# Designing a nanobody against CspC

The target is the cold shock-like protein CspC from Bacteroidota: MKKYFNTITIIMNTGKVKFFNESKGFGFIIDNESSKEYFVHITGLIDEIREDDEVTFDLKEGRKGLNAVNVKVV

The starting nanobody, numbered sequentially along its chain: QVQLVESGGGPVEAGGSLRLSCAASGRISARTILAWFRQAPGKEREFLSVLVWANGWTSIADSVKGRFTMSRDPAKITVYLQMNGLKPEDTAVYYCAATILRGETLNLGEEGFDDWGQGTQVTVSS

Predicted starting complex, target first:
Amino acid sequence: MKKYFNTITIIMNTGKVKFFNESKGFGFIIDNESSKEYFVHITGLIDEIREDDEVTFDLKEGRKGLNAVNVKVV
Amino acid sequence: QVQLVESGGGPVEAGGSLRLSCAASGRISARTILAWFRQAPGKEREFLSVLVWANGWTSIADSVKGRFTMSRDPAKITVYLQMNGLKPEDTAVYYCAATILRGETLNLGEEGFDDWGQGTQVTVSS
């Protein structure tokens, strides 16, 4: 039986916090889909994060490549 | 594998409102997608709404837009379907369903969802 496809596109970056150093103000997030690691500065956080938190984030070009910004805990 | 339990169905008069709940448990992640479907007697399951667990983003089917809304409570790991202005045509078994977003494309058909609740009956009298 042939059916019409009923699909939508959802673009979303999700990941897990590898670590976050509060005193130095930075950490890394591992992307769930690509396994790439992205630098996150404390100014890029919406929520406080800790190791193993699941997060959503955006990517922004920084000095040394793409950084995670607008990081929120799921 | 996500376990889903619907509640909140029952009889209601036309024009009335109901709020359905779907309690979720098991492997819930940022990429978990939750949806509401319904099935009226003799009909195929109809997609109603979808919610992305990570951020609460929702989309709702045109047939019920303006009357139905979907939401979540992260603390209770629960999604809701608020149904207003109910009509006899809304009489159906309402199902909660779950899947995982792989990549960027989500199939909103019945076949796109891996886990299903048992359903809750909504009966709208005239």
């Amino acid at each position: 039986m042939k059916k019409y496809f009923n699909t939508i596109t959802i673009i979303m970056n999700t990941g897990k916090v590898k670590f976050f150093n509060e005193s130095k103000g930075f950490g890394f997030i591992i992307d769930n889909e690509s396994s790439k690691e992205y630098f996150v500065h404390i100014t890029g956080l919406i929520d406080e994060i800790r190791e193993d938190d699941e997060v959503t984030f955006d990517l922004k070009e920084g000095r040394k490549g793409l950084n995670a910004v607008n990081v929120k805990v799921v | 594998q996500v376990q889903l339990v619907e509640s909140g169905g029952g009889p209601v008069e036309a024009g009335g409102s109901l709020r359905l709940s779907c309690a979720a448990s098991g492997r819930i992640s940022a990429r978990t997608i939750l949806a509401w479907f319904r099935q009226a007697p003799g009909k195929e399951r109809e997609f109603l709404s979808v919610l992305v667990w990570a951020n609460g983003w929702t989309s709702i089917a045109d047939s019920v837009k303006g009357r139905f809304t979907m939401s979540r409570d992260p603390a209770k790991i629960t999604v809701y379907l608020q149904m207003n202005g109910l009509k006899p045509e809304d009489t159906a078994v309402y199902y909660c369903a779950a899947t995982i977003l792989r990549g960027e494309t989500l199939n909103l058909g019945e076949e796109g969802f891996d886990d299903w609740g048992q359903g809750t009956q909504v009966t709208v009298s005239s």

Every structure and binding effect described here is a computed prediction, not a laboratory measurement.

## 1. R102L/G103D

What is the expected binding outcome of R102L/G103D? Probably much weaker binding, so the starting design remains the current lead.

In the nanobody's CDR3, R102 only grazes the target's E33, while the backbone of G103 hydrogen-bonds to it. The variant has no reliable pose. Removing a positive charge and adding a negative one beside a glutamate may be unfavorable, and any side chain at 103 could crowd that backbone bond.

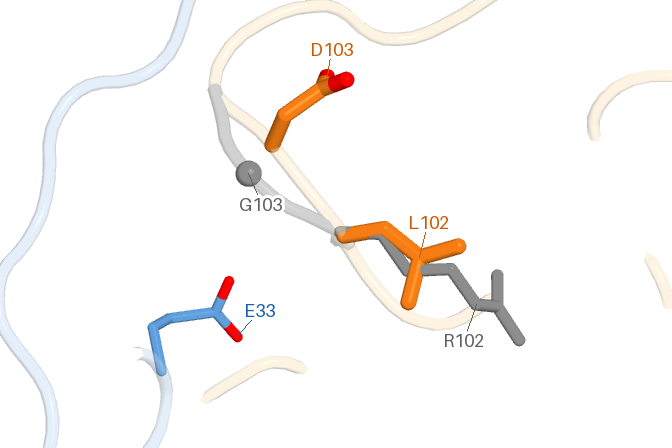
R102L/G103D overlaid on the earlier pose near E33, with old side chains gray, new ones orange and target residues blue. Dashes in these pictures mark polar contacts in a single prediction; only those that persist from model to model count as bonds in the text.

## 2. L106Q/N107R

Is L106Q/N107R predicted to weaken binding? Yes, sharply, and the current lead stays.

L106 in CDR3 pairs its backbone with the target's I8 and packs against that residue. N107 merely brushes the target's N6 and T7. With both replaced, the binding position becomes uncertain. Polar glutamine is plausibly a poor partner for isoleucine, though the arginine could share the blame.

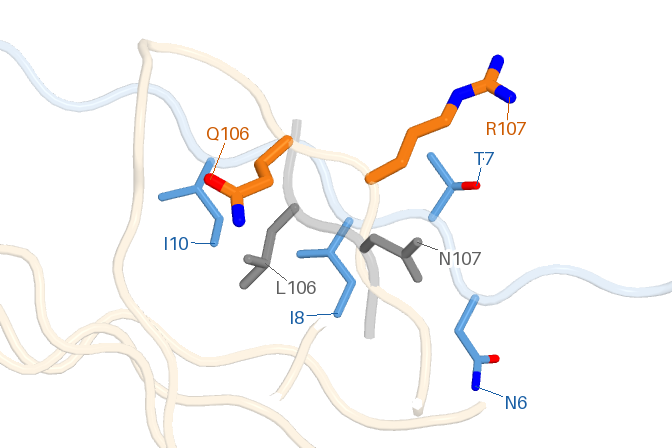
L106Q/N107R beside the target's N6, T7, I8 and I10.

## 3. A54Y

What does A54Y do to predicted affinity for the target? It reduces it, and the substitution is dropped.

A54 in CDR2 rests its methyl group on the target's M12. With tyrosine there, no dependable complex emerges, which suggests too little room for a ring.

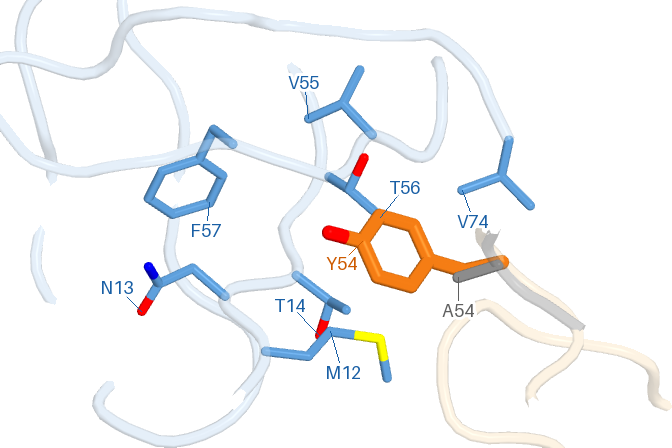
A54Y overlaid on the earlier pose, near the target's M12, T14, T56 and V74.

## 4. A54K

What outcome should we expect from A54K? Probably diminished binding, so alanine stays.

Lysine is more flexible than tyrosine, but it is long and charged, and alanine's contact with the target's M12 again gives way to an uncertain pose. Two chemically different residues faring alike point to size as the likely problem.

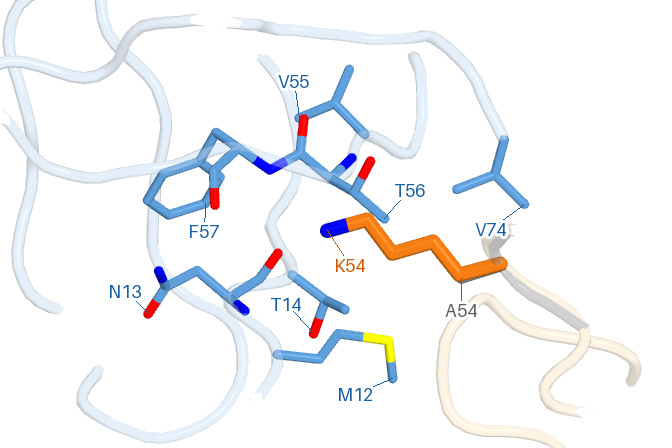
A54K overlaid on the earlier pose, near the target's M12, T14, T56 and V74.

## 5. A54F/N55S

Does A54F/N55S weaken modelled binding? Yes, by a lot, and neither substitution is kept.

In CDR2, A54 packs on the target's M12, and N55 hardly reaches it. The variant cannot be placed with confidence. Phenylalanine is hydrophobic enough for a methionine surface, so its bulk is the natural suspect, although the serine's effect cannot be separated out.

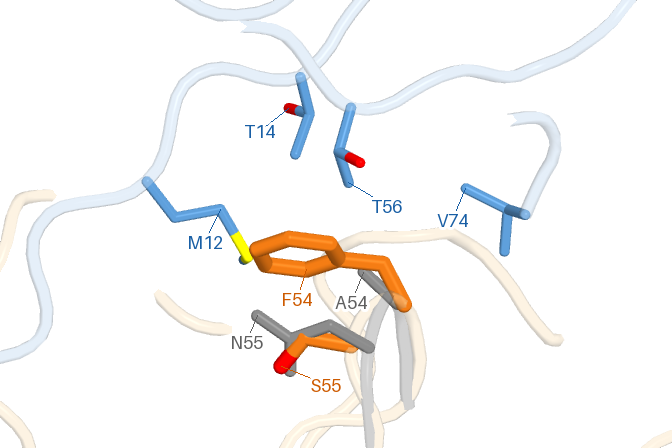
A54F/N55S overlaid on the earlier pose, with the target's M12, T14, T56 and V74.

## 6. N107T

A simple question: what does N107T do to predicted affinity? It leaves it about the same, and the current lead is retained.

Threonine skims the target's N6 and T7 just as asparagine does. This CDR3 side chain seems to contribute little, so one small polar residue can stand in for another.

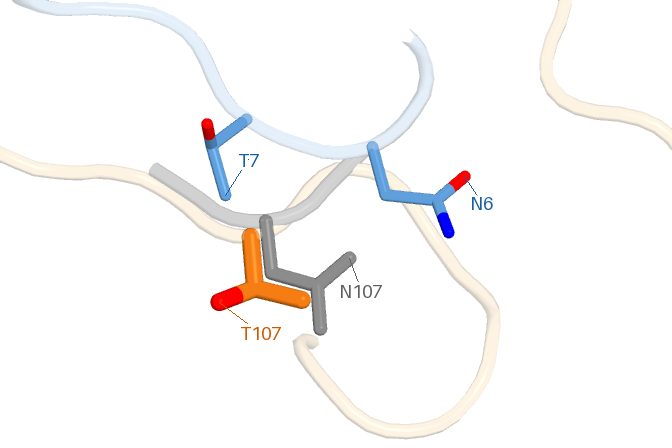
N107T next to the target's N6 and T7.

## 7. E104P/G109E

What is the expected result of E104P/G109E? Probably weaker binding, so the current lead holds.

The nanobody's E104 pairs its backbone with the target's I10 and packs on I11, while G109 sits at the fringe near the target's N6. The variant's pose is unresolved. CDR3 runs along the target like an added strand, with backbone bonds from positions 104, 106 and 108. Proline has no backbone NH and could disrupt that pairing, though G109E may also cost something.

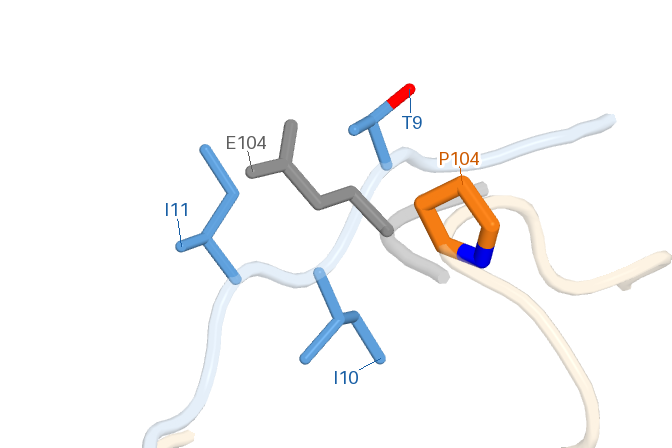
The E104P substitution beside the target's T9, I10 and I11.

## 8. A30S/W57F

Is A30S/W57F expected to weaken binding? Yes, and the pair is discarded.

A30 in CDR1 packs on the target's T14 and V74, and its backbone hydrogen-bonds to the target's E54. W57 in CDR2 covers the target's I8 and I10. The variant yields no trustworthy pose. Serine makes a small contact more polar and phenylalanine offers less surface to the isoleucines, so either could be responsible.

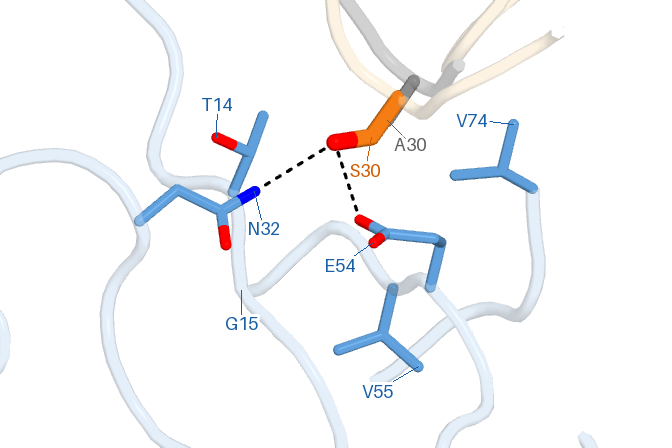
The A30S substitution near the target's T14, E54 and V74.

## 9. E104Y/T105D

What does E104Y/T105D do to predicted affinity? It raises it, and this variant becomes the current lead.

Y104 keeps the backbone pairing with the target's I10 and the packing on I11, then adds packing on I10 and a hydrogen bond to N13. Next door, D105 trades threonine's contact with the target's T7 for a hydrogen bond to T9. The nanobody's A30 also gains packing on the target's E54.

Tyrosine seems well suited here, with a ring for the isoleucines and a hydroxyl for the asparagine, but this trial cannot divide the credit between the two substitutions.

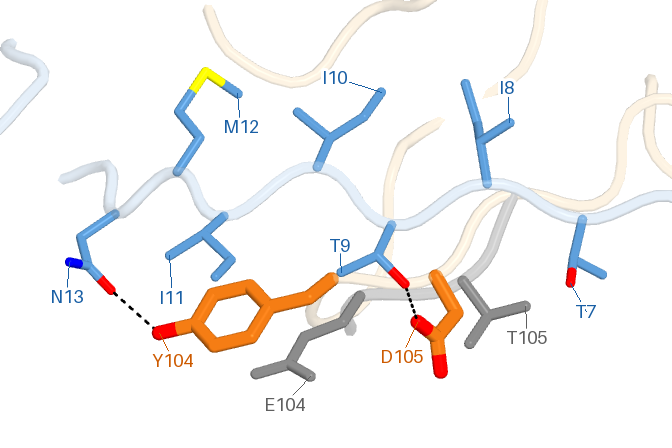
E104Y/T105D along the target's residues T7 through N13.

## 10. A30K/R31Q

What is the likely binding outcome of A30K/R31Q? A large predicted loss, so the current lead is unchanged.

In CDR1, A30 lies against the target's T14, E54 and V74. R31 hydrogen-bonds to the target's M12 backbone and to T14, packs on T14 and E33, and forms a salt bridge with E33. No convincing pose survives the change. Neutral glutamine cannot make that salt bridge, and lysine may be too large for alanine's place.

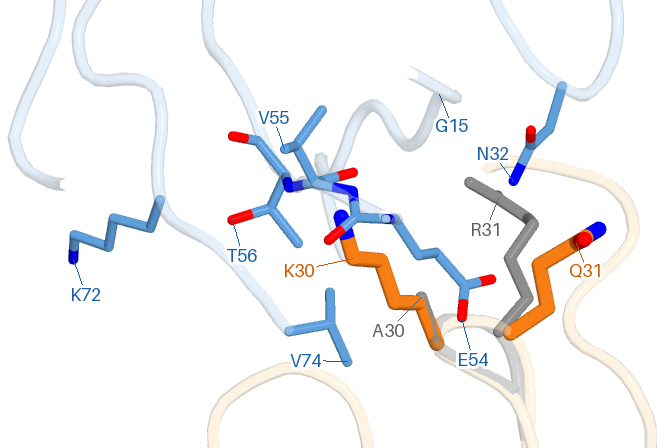
A30K/R31Q overlaid on the earlier pose, near the target's N32, E54 and V74.

## 11. S29G/D105E

Is S29G/D105E predicted to weaken binding? No, it strengthens it, and both substitutions pass into the current lead.

G29 in CDR1 makes only glancing contact with the target's E54, as serine does. E105 in CDR3 gives up aspartate's hydrogen bond to the target's T9 and packs on T7 instead. These contacts do not clearly explain the gain, but they suggest the bond to T9 is dispensable.

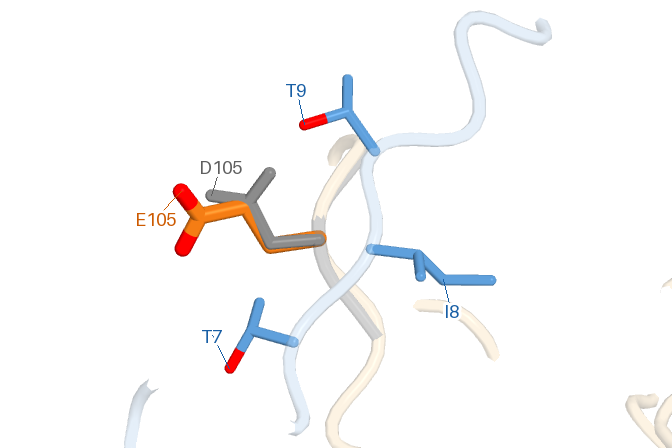
The D105E substitution beside the target's T7, I8 and T9.

## 12. V52T

And what does V52T do to modelled affinity? It raises it, making this the current lead.

Threonine has nearly the same branched shape as valine, and this CDR2 residue still packs on the target's I10 and M12. Elsewhere, the nanobody's L101 gains contact with M12, while A30 loses its backbone bond to the target's E54. The new hydroxyl shows no hydrogen bond to the target, so the benefit may come from a subtle resettling of the loops around M12.

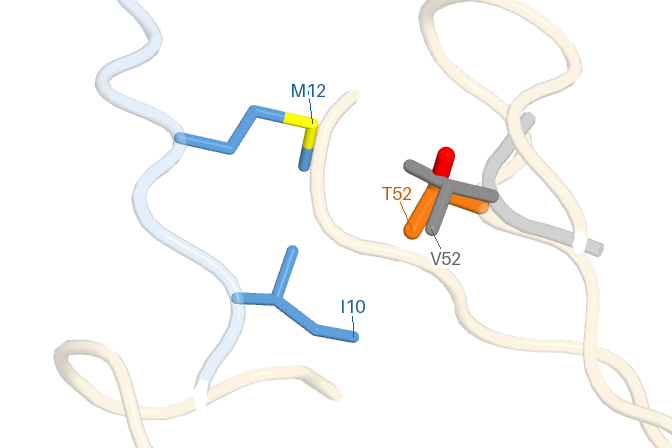
V52T against the target's I10 and M12.

## 13. T52S/G109S

What should we expect from T52S/G109S? Probably far weaker binding, so T52 and G109 both stay.

The nanobody's T52 packs on the target's I10 and M12, and G109 just brushes N6. The variant has no well-defined pose. Serine lacks the methyl branch that valine and threonine share, which may leave a gap at 52. Alternatively, CDR3 may need glycine's flexibility at 109, since both variants that replace it fare worse.

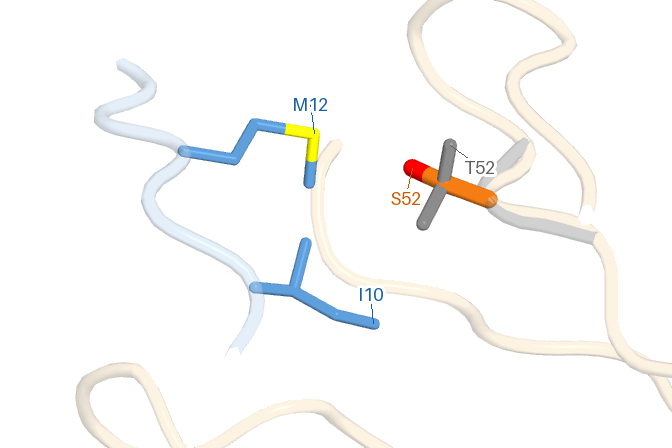
The T52S substitution overlaid on the earlier pose, with the target's I10 and M12.

## 14. R31K

Does R31K weaken predicted binding? Yes, greatly, and arginine is kept.

Lysine preserves the salt bridge with the target's E33 and the packing on T14. It loses the hydrogen bonds to T14 and the M12 backbone, along with the packing on E33. Positive charge alone is apparently not enough: arginine's broad, flat guanidinium group can engage several partners in a way that lysine's single amine does not.

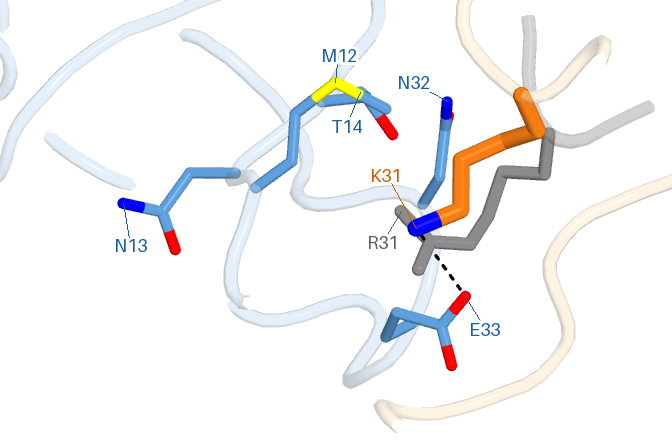
R31K among the target's M12, N13, T14, N32 and E33.

## 15. Y104L

What does Y104L do to predicted affinity? It reduces it steeply, so tyrosine remains.

In the current lead, Y104 both packs on and hydrogen-bonds to the target's N13. Leucine keeps the backbone pairing with I10 and the packing on I11 but loses N13 entirely, and the nanobody's L101 loses its contact with the target's M12. This single substitution suggests that tyrosine's reach and hydroxyl matter beyond simple hydrophobicity.

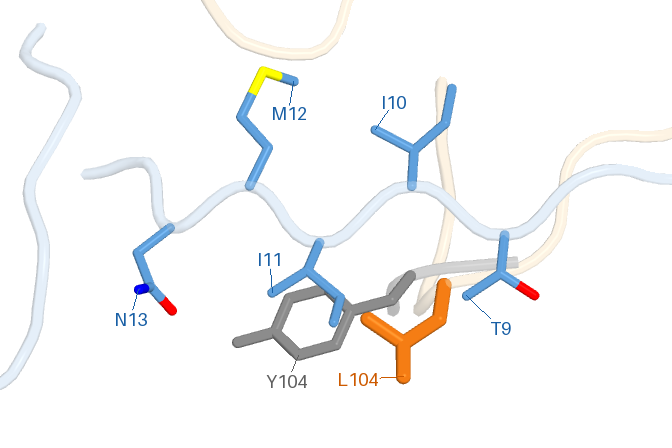
Y104L beside the target's T9, I10, I11, M12 and N13.

## 16. A54S/G103F

What is the expected binding outcome of A54S/G103F? Probably much weaker binding, and the current lead stands.

The nanobody's A54 now packs on the target's M12 and V74, and the G103 backbone still bonds to E33. The variant's placement is uncertain. Serine is small but brings a hydroxyl to a hydrophobic spot, while phenylalanine adds bulk where glycine has none. Either could explain the result.

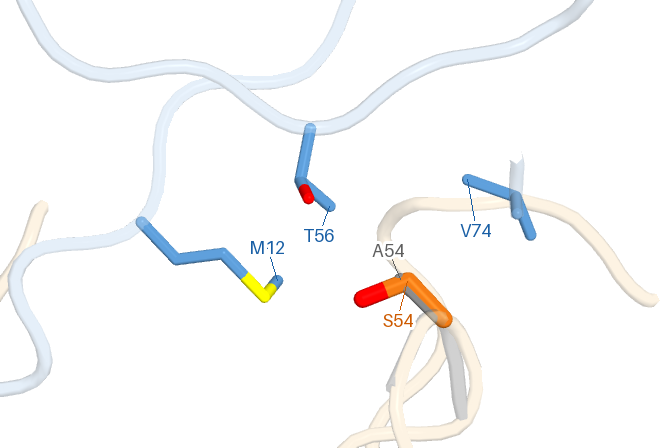
The A54S substitution overlaid on the earlier pose, with the target's M12, T56 and V74.

## What the predictions favor

The best design comes from trial 12 and carries S29G/V52T/E104Y/T105E. It is predicted to bind far better than the starting nanobody, with a confidently modelled interface.

Its sequence is: QVQLVESGGGPVEAGGSLRLSCAASGRIGARTILAWFRQAPGKEREFLSVLTWANGWTSIADSVKGRFTMSRDPAKITVYLQMNGLKPEDTAVYYCAATILRGYELNLGEEGFDDWGQGTQVTVSS

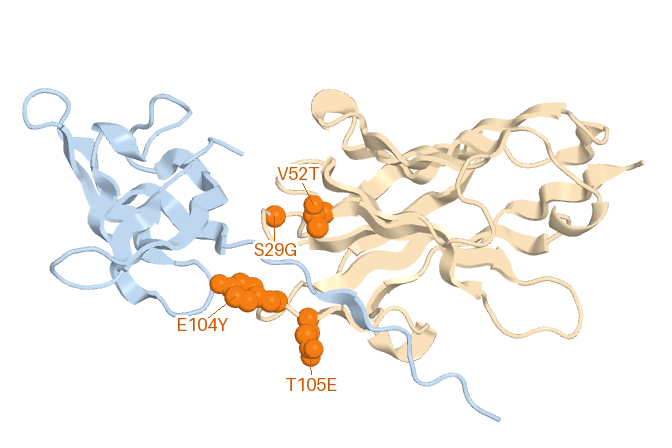
The final complex, with the target pale blue, the nanobody pale orange and side chains that differ from the start as orange spheres.

The predictions favor a CDR3 that lies along the target's N-terminal stretch, with the backbones of Y104, L106 and L108 paired to the target's I10, I8 and N6. Tyrosine is preferred at 104, where it covers the target's I11 and bonds to N13. In CDR1, arginine at 31 ties together the target's M12 backbone, T14 and E33.

The target's I8, I10 and M12 call for hydrophobic cover, supplied by the nanobody's W57, L101, L106 and L108 and by a small branched residue at 52, preferably threonine. Alanine suits 54, against the target's M12 and V74. Position 107 accepts asparagine or threonine, while G29 and E105 are supported only as a pair.

The clearest things to avoid are large side chains at 54, lysine at 31 and leucine at 104. Proline in the paired stretch of CDR3 also looks risky, as does replacing A30, G103 or G109, although those warnings rest on paired substitutions.